Designing an antibody Fv against a DUF2188 protein

The target was a DUF2188 domain-containing protein from Rhodanobacteraceae. Its binding site combined a helical face, neighbouring strands and both ends of the chain.

Target sequence: MQRTILYVPFNASAHGQWTLRRNADLVGQFPTRDDAMRHALALITSIQNLPGHEVAIKVEEEDGVWRLA

Starting antibody: VH: QVQLVQSGGEVKKPGASVKVSCKASGYTSTKPYISWVRQAPGQGLEWMGWIIPYYDFPNYEQKFQGRVTMTTDTSTGTAYMELRSLTSDDTAVYYCARRGLFPTDDDEDYNVPVWGQGTTVTVSS VL: DIQLTQSPDSLAVSLGERATINCKSSQSVFDSVKDVNVLAWYQQKPGQPPKLLIYWASNRASGVPDRFSGSGSGTDFTLTISSLQAEDVAVYYCQQHYFWHWTFGGGTKVDIK

A model of the two together, with the target as the first chain:
Amino acid sequence: MQRTILYVPFNASAHGQWTLRRNADLVGQFPTRDDAMRHALALITSIQNLPGHEVAIKVEEEDGVWRLA
Amino acid sequence: QVQLVQSGGEVKKPGASVKVSCKASGYTSTKPYISWVRQAPGQGLEWMGWIIPYYDFPNYEQKFQGRVTMTTDTSTGTAYMELRSLTSDDTAVYYCARRGLFPTDDDEDYNVPVWGQGTTVTVSS
Amino acid sequence: DIQLTQSPDSLAVSLGERATINCKSSQSVFDSVKDVNVLAWYQQKPGQPPKLLIYWASNRASGVPDRFSGSGSGTDFTLTISSLQAEDVAVYYCQQHYFWHWTFGGGTKVDIK
């Protein structure tokens, strides 16, 4: 049984990118939060189709709090 | 308060398809996460998949992969679940259920889904 | 994939007595941000959709009588009905949504003895 947590940090910078991590690994940088989320959803679908894999997503909001989706 | 109203019951022959609708009414400010769940007579709850209307992304439980399509029409607030190549094993009540996609200050929007009334699909020859 | 195992499959309890239903998860459903287990309990009566009773293992949803309580930690969870009423005859399901899919337990049918 393998667990994957996808993390979408909040981008507080006007010049920064919205990022997506798969556990500790950076897997993408995106111009918008929606772009990062669309990539995360595609990964969720891909991972959930693998036997013995489970996936959750945590999203950081502007208040700095991480929330399980 | 959000309410979910599902389409009426259907009787189908083996090999046919069924498309169940689930229309949201009432006010909400949160993005929905919509699940489809079915229940065969005398059996437990069986999760079929999810769709996130805002992103138009579905995901299906492996048992249903290839036979199910979940879609939304955001202009009407309606979700659809189509199940193809029906057999008698698909006789069940089909439910839609909606929660908020993310936790907010309202813990119940995220944790306490609103359920549709159910749609009975009977597959018989 | 994560599995929820309920026990017993069925239970007969005298009116006014305690009913206890167990749910064991094959994996942790603990969310360290909210410090909660993302496990729910549902009640389903014949001909009706499921009704959520308990979320986050121990929080009663609005309008749920306080005779219903949830407890547990780690992977072992319990729904308790402290004084069974006639209207509590139903099937009860545990459910997780920590992962991005829903998993239900197999259900526990509660009847009056």

All structures and effects on binding described here came from computational prediction, not from laboratory experiments. Antibody residues are labelled heavy or light and numbered sequentially along each chain.

In the starting model, CDR-H2 lay against the target's helix, CDR-H3 reached its C-terminal end, and CDR-L1 and CDR-L3 met its strands. Each trial was compared with the working design, the best one up to that point.

Trial 1. Heavy Asn59 to Arg, together with heavy Phe102 to Val, ranked worse. In CDR-H2, the asparagine had rested against target Thr45, whereas the arginine only grazed target Ile44. In CDR-H3, the phenylalanine had packed against target Met37, Val59 and Ala69, and the smaller valine lost all three. That loss of hydrophobic contact was a plausible cause, though neither mutation was tested alone.

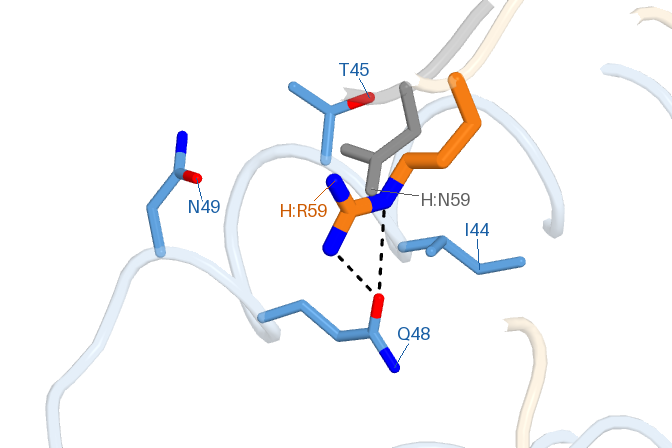
Heavy Asn59 to Arg, with the old side chain in gray, the new one in orange, and target Ile44, Thr45, Gln48 and Asn49 in blue. Here and below, any dashes link polar atoms that lie close in one sampled model; the discussion ignores those that don't recur across predictions.

Trial 2. Light Lys34 to Phe, in CDR-L1, was expected to reduce affinity. The lysine had no steady partner, and the ring found target Trp66, Arg67 and Leu68. Over on the helix, however, heavy Trp50 lost target Leu41 and Gln48, so the local gain may have come at a cost elsewhere.

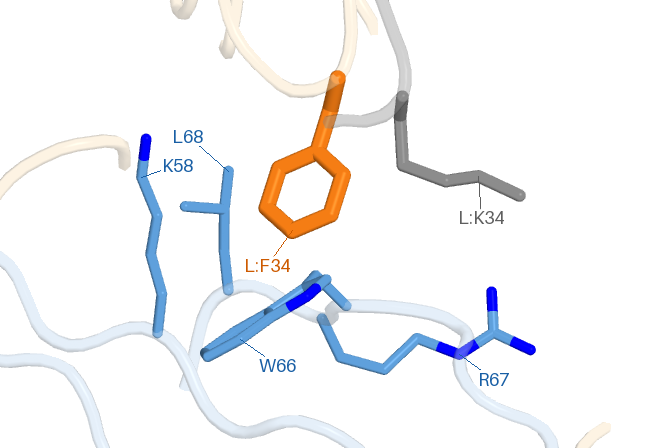
Light Lys34 to Phe beside target Lys58, Trp66, Arg67 and Leu68, with the old binder laid onto the new pose.

Trial 3. Pairing heavy Tyr55 to Val with light Phe99 to Tyr ranked far worse, and the antibody could no longer be placed reliably. Heavy Tyr55, in CDR-H2, had hydrogen-bonded to target Asp34 while lying across Met37, Arg38 and Leu41 of the same helix. Light Phe99, in CDR-L3, had covered target Arg3, Glu54 and Val55. Valine lacked tyrosine's reach and hydroxyl, but either mutation could have contributed.

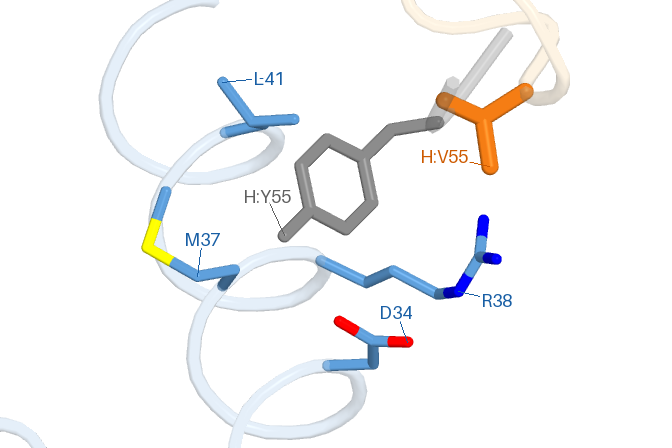
Heavy Tyr55 to Val, laid onto the earlier pose, with target Asp34, Met37, Arg38 and Leu41.

Trial 4. Two CDR-H2 mutations, heavy Ile52 to Leu and heavy Tyr54 to Ile, ranked worse. The leucine made fuller contact with target Leu41. The new isoleucine, though, gave up the tyrosine's packing and hydrogen bond with target Asp34 and merely brushed target Arg38. The extra hydrophobic contact apparently did not make up for this.

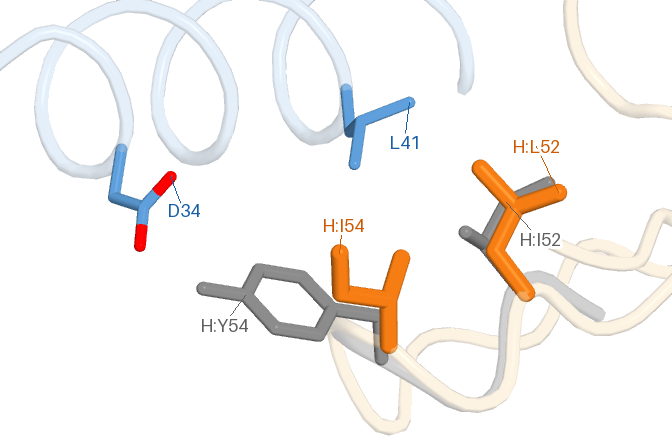
Heavy Tyr54 to Ile and heavy Ile52 to Leu, with target Asp34 and Leu41.

Trial 5. Heavy Tyr55 to Glu, on its own, was expected to reduce affinity sharply. No dependable binding pose emerged. Glutamate removed the ring that had covered the helix and would have put a negative charge near target Asp34, where tyrosine had offered a hydrogen bond.

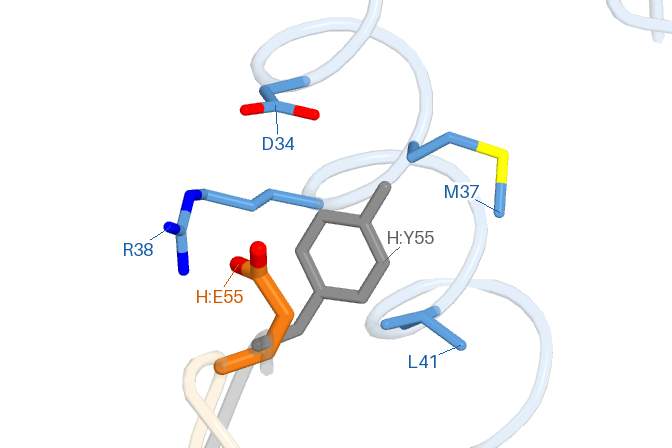
Heavy Tyr55 to Glu, laid onto the earlier pose, with target Asp34, Met37, Arg38 and Leu41.

Trial 6. With light Gln27 to Tyr, in CDR-L1, the design ranked worse. The tyrosine kept the contact with target Met1 and added target Arg3, while light His101 stopped packing against target Glu54. These contacts did not clearly explain the result.

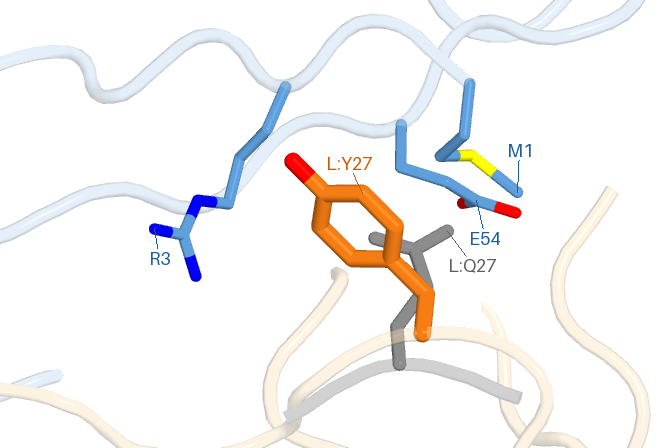
Light Gln27 to Tyr, with target Met1, Arg3 and Glu54.

Trial 7. Heavy Tyr55 to Trp and light Ser32 to Ala together ranked far worse, leaving the pose uncertain. The serine, in CDR-L1, had only skimmed target Lys58, which made the tyrosine the likelier loss. If so, an aromatic ring was not enough, and the helix called for tyrosine's particular shape and hydroxyl.

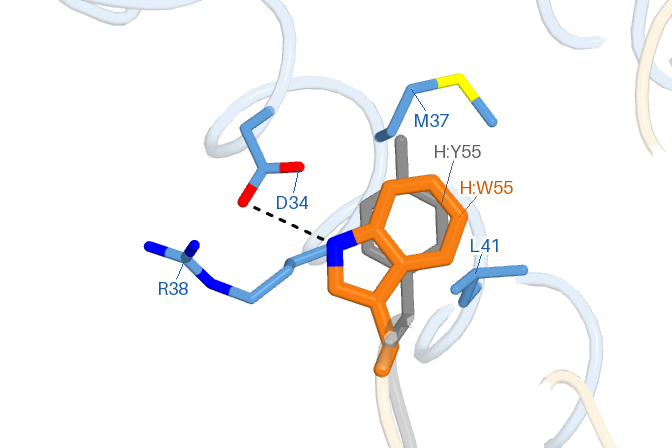
Heavy Tyr55 to Trp, with target Asp34, Met37, Arg38 and Leu41.

Trial 8. Light Ser28 to Gln, combined with light Tyr98 to Ile, was expected to reduce affinity. The glutamine, in CDR-L1, preserved a backbone hydrogen bond to target Arg3. In CDR-L3, the tyrosine had lain against target Ala56 and Leu68, but isoleucine scarcely reached the alanine, suggesting that it was too short.

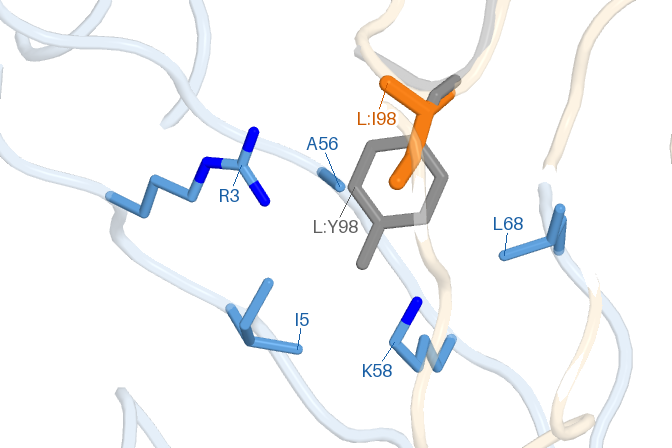
Light Tyr98 to Ile, with target Arg3, Ile5, Ala56, Lys58 and Leu68.

Trial 9. Light Tyr98 to Glu ranked worse. It exchanged the ring's packing for a salt bridge to target Lys58, and heavy Trp50 lost its helix contacts, as it had in the previous trial. A matched charge seemed a poor substitute for broad aromatic contact. The starting antibody remained the working design.

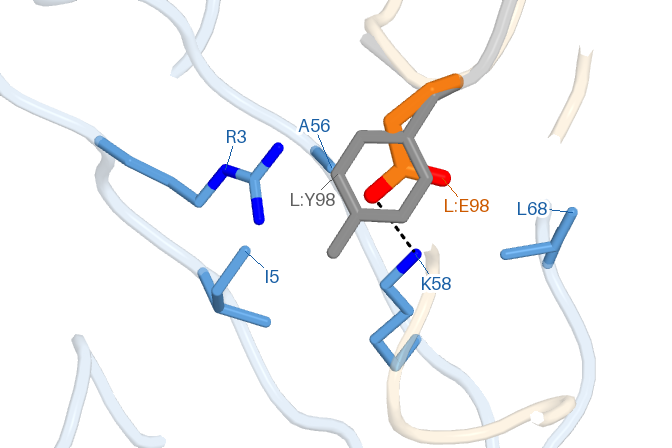
Light Tyr98 to Glu, with target Arg3, Ile5, Ala56, Lys58 and Leu68.

Trial 10. Heavy Pro58 to Gln and heavy Tyr110 to Asp together ranked better, and both entered the working design. In CDR-H2, glutamine only grazed target Thr45, as proline had. In CDR-H3, the tyrosine had touched target Ala69 and hydrogen-bonded to the backbone of target Leu68, whereas aspartate had no steady partner. Contacts were lost rather than gained, so they did not explain the improvement.

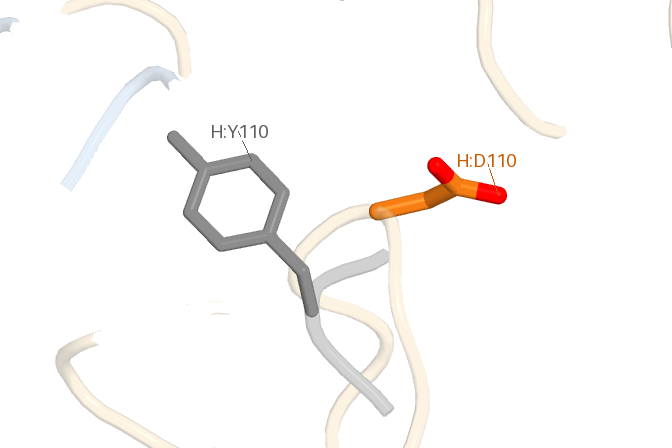
Heavy Tyr110 to Asp, with the old binder laid onto the new pose and no target residue near enough to draw.

Trial 11. Light Lys34 to Phe, now on the new working design, ranked worse. The lysine had just reached target Trp66, and the ring spread over target Lys58, Trp66, Arg67 and Leu68. Meanwhile light Val33 lost its own contact with that tryptophan, so the ring may have displaced a useful neighbour.

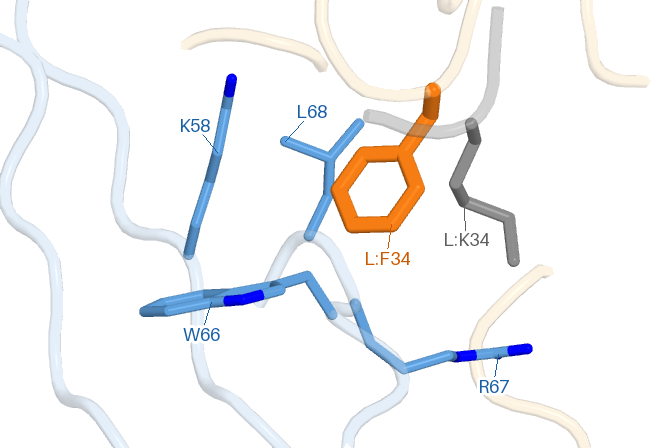
Light Lys34 to Phe, with target Lys58, Trp66, Arg67 and Leu68.

Trial 12. Heavy Tyr55 to Glu was also repeated, and was expected to reduce affinity greatly. Without the hydrogen bond to target Asp34 and the ring along the helix, the pose again became unreliable. The dependence on this tyrosine had evidently persisted.

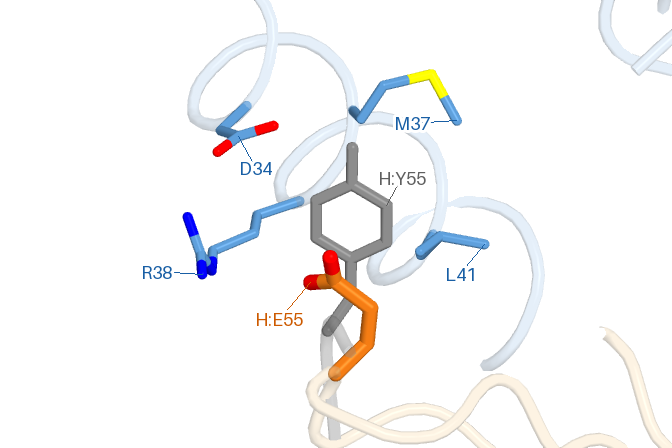
Heavy Tyr55 to Glu, laid onto the earlier pose, with target Asp34, Met37, Arg38 and Leu41.

Trial 13. Light Ser28 to Pro, with light Trp100 to Phe, was expected to enhance affinity, and both were kept. Proline turned a marginal contact with target Arg3 into a backbone hydrogen bond. In CDR-L3, phenylalanine lost tryptophan's hydrogen bond to target Ala69 but still packed against target Leu41, Ile44, Ile57 and Ala69. It also kept the backbone hydrogen bond to target Val55 and added packing there. Proline may have stiffened its loop, or the smaller ring may have fitted better; this trial could not separate the two.

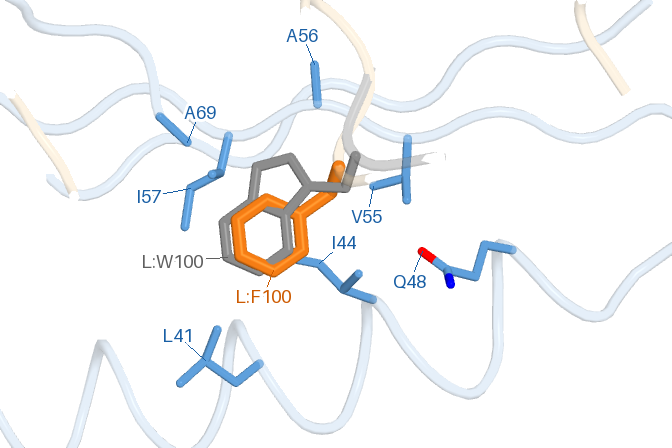
Light Trp100 to Phe, with target Leu41, Ile44, Gln48, Val55, Ala56, Ile57 and Ala69.

Trial 14. Heavy Thr104 to Ile, in CDR-H3, ranked better and was carried forward. Threonine had rested against target Arg67, while the more hydrophobic isoleucine hardly touched it. The contacts offered no reason for the gain.

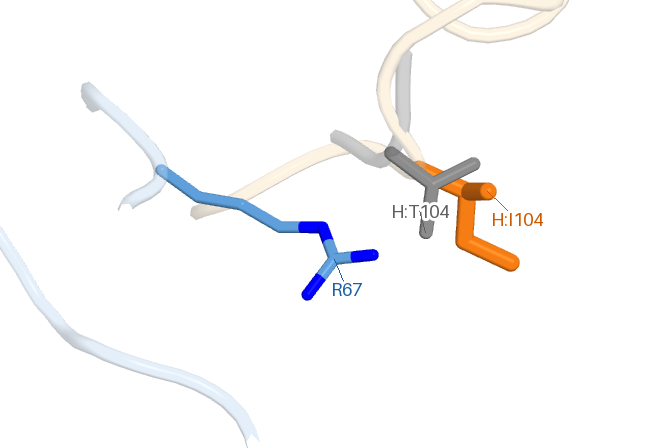
Heavy Thr104 to Ile, with target Arg67.

Trial 15. After light Tyr98 to Val, the design ranked far worse. The tyrosine had by now settled against target Ile5 and Ala56, and valine made no lasting contact. Light His101 also lost its packing against target Glu54. Like isoleucine earlier, valine seemed unable to fill the ring's place on the strands.

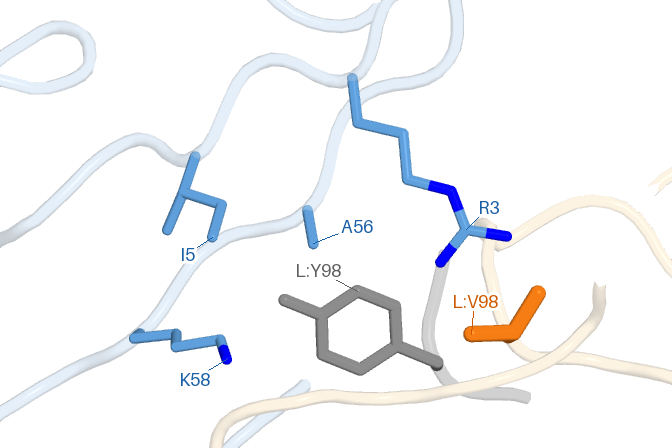
Light Tyr98 to Val, with target Arg3, Ile5, Ala56 and Lys58.

Trial 16. Light Pro28 to Ser, alongside light Lys34 to Phe, was expected to reduce affinity substantially. Serine made a backbone hydrogen bond to target Arg3, which proline only brushed in the working design. Phenylalanine traded lysine's hydrogen bond to the backbone of target Trp66 for packing against target Trp66, Arg67 and Leu68. Light Tyr98 lost target Ile5 and Ala56, which may have driven the decline, although the blame could not be divided between the mutations.

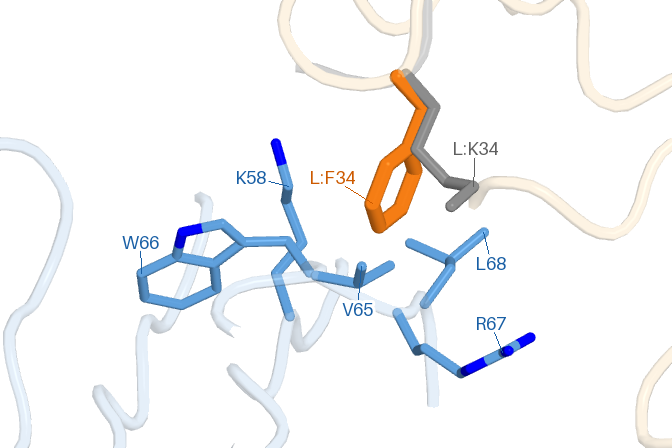
Light Lys34 to Phe, with target Lys58, Val65, Trp66, Arg67 and Leu68.

The best design was the one from trial 14, which ranked far better than the start and had a confidently predicted interface. It carried heavy Pro58 to Gln, Thr104 to Ile and Tyr110 to Asp, plus light Ser28 to Pro and Trp100 to Phe.

Final antibody: VH: QVQLVQSGGEVKKPGASVKVSCKASGYTSTKPYISWVRQAPGQGLEWMGWIIPYYDFQNYEQKFQGRVTMTTDTSTGTAYMELRSLTSDDTAVYYCARRGLFPIDDDEDDNVPVWGQGTTVTVSS VL: DIQLTQSPDSLAVSLGERATINCKSSQPVFDSVKDVNVLAWYQQKPGQPPKLLIYWASNRASGVPDRFSGSGSGTDFTLTISSLQAEDVAVYYCQQHYFFHWTFGGGTKVDIK

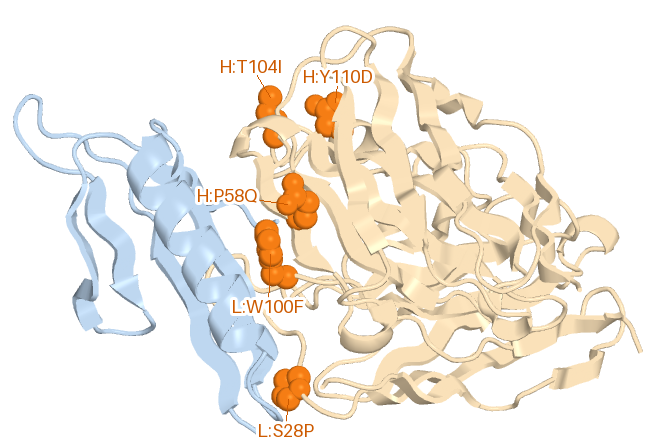
The final complex, with the target in pale blue, the binder in pale orange and the side chains that differ from the start as orange spheres.

So what did this target want? On the helix, the predictions favored tyrosines at heavy 54 and especially heavy 55, each supplying a ring and a hydrogen bond to target Asp34. On the hydrophobic surface spanning helix and strands, they favored phenylalanines at heavy 102 and light 100, although both were judged only in paired mutations. On the strands, they favored tyrosine at light 98. Light Asp31 and His101 supplied polar partners for target Lys58 and Glu54, but were never varied.

The predictions argued against replacing heavy Tyr55, against aliphatic or acidic side chains at light 98, and against phenylalanine at light 34. Extra contacts alone were a poor guide: the favored designs kept an aromatic core and changed mostly around its edges.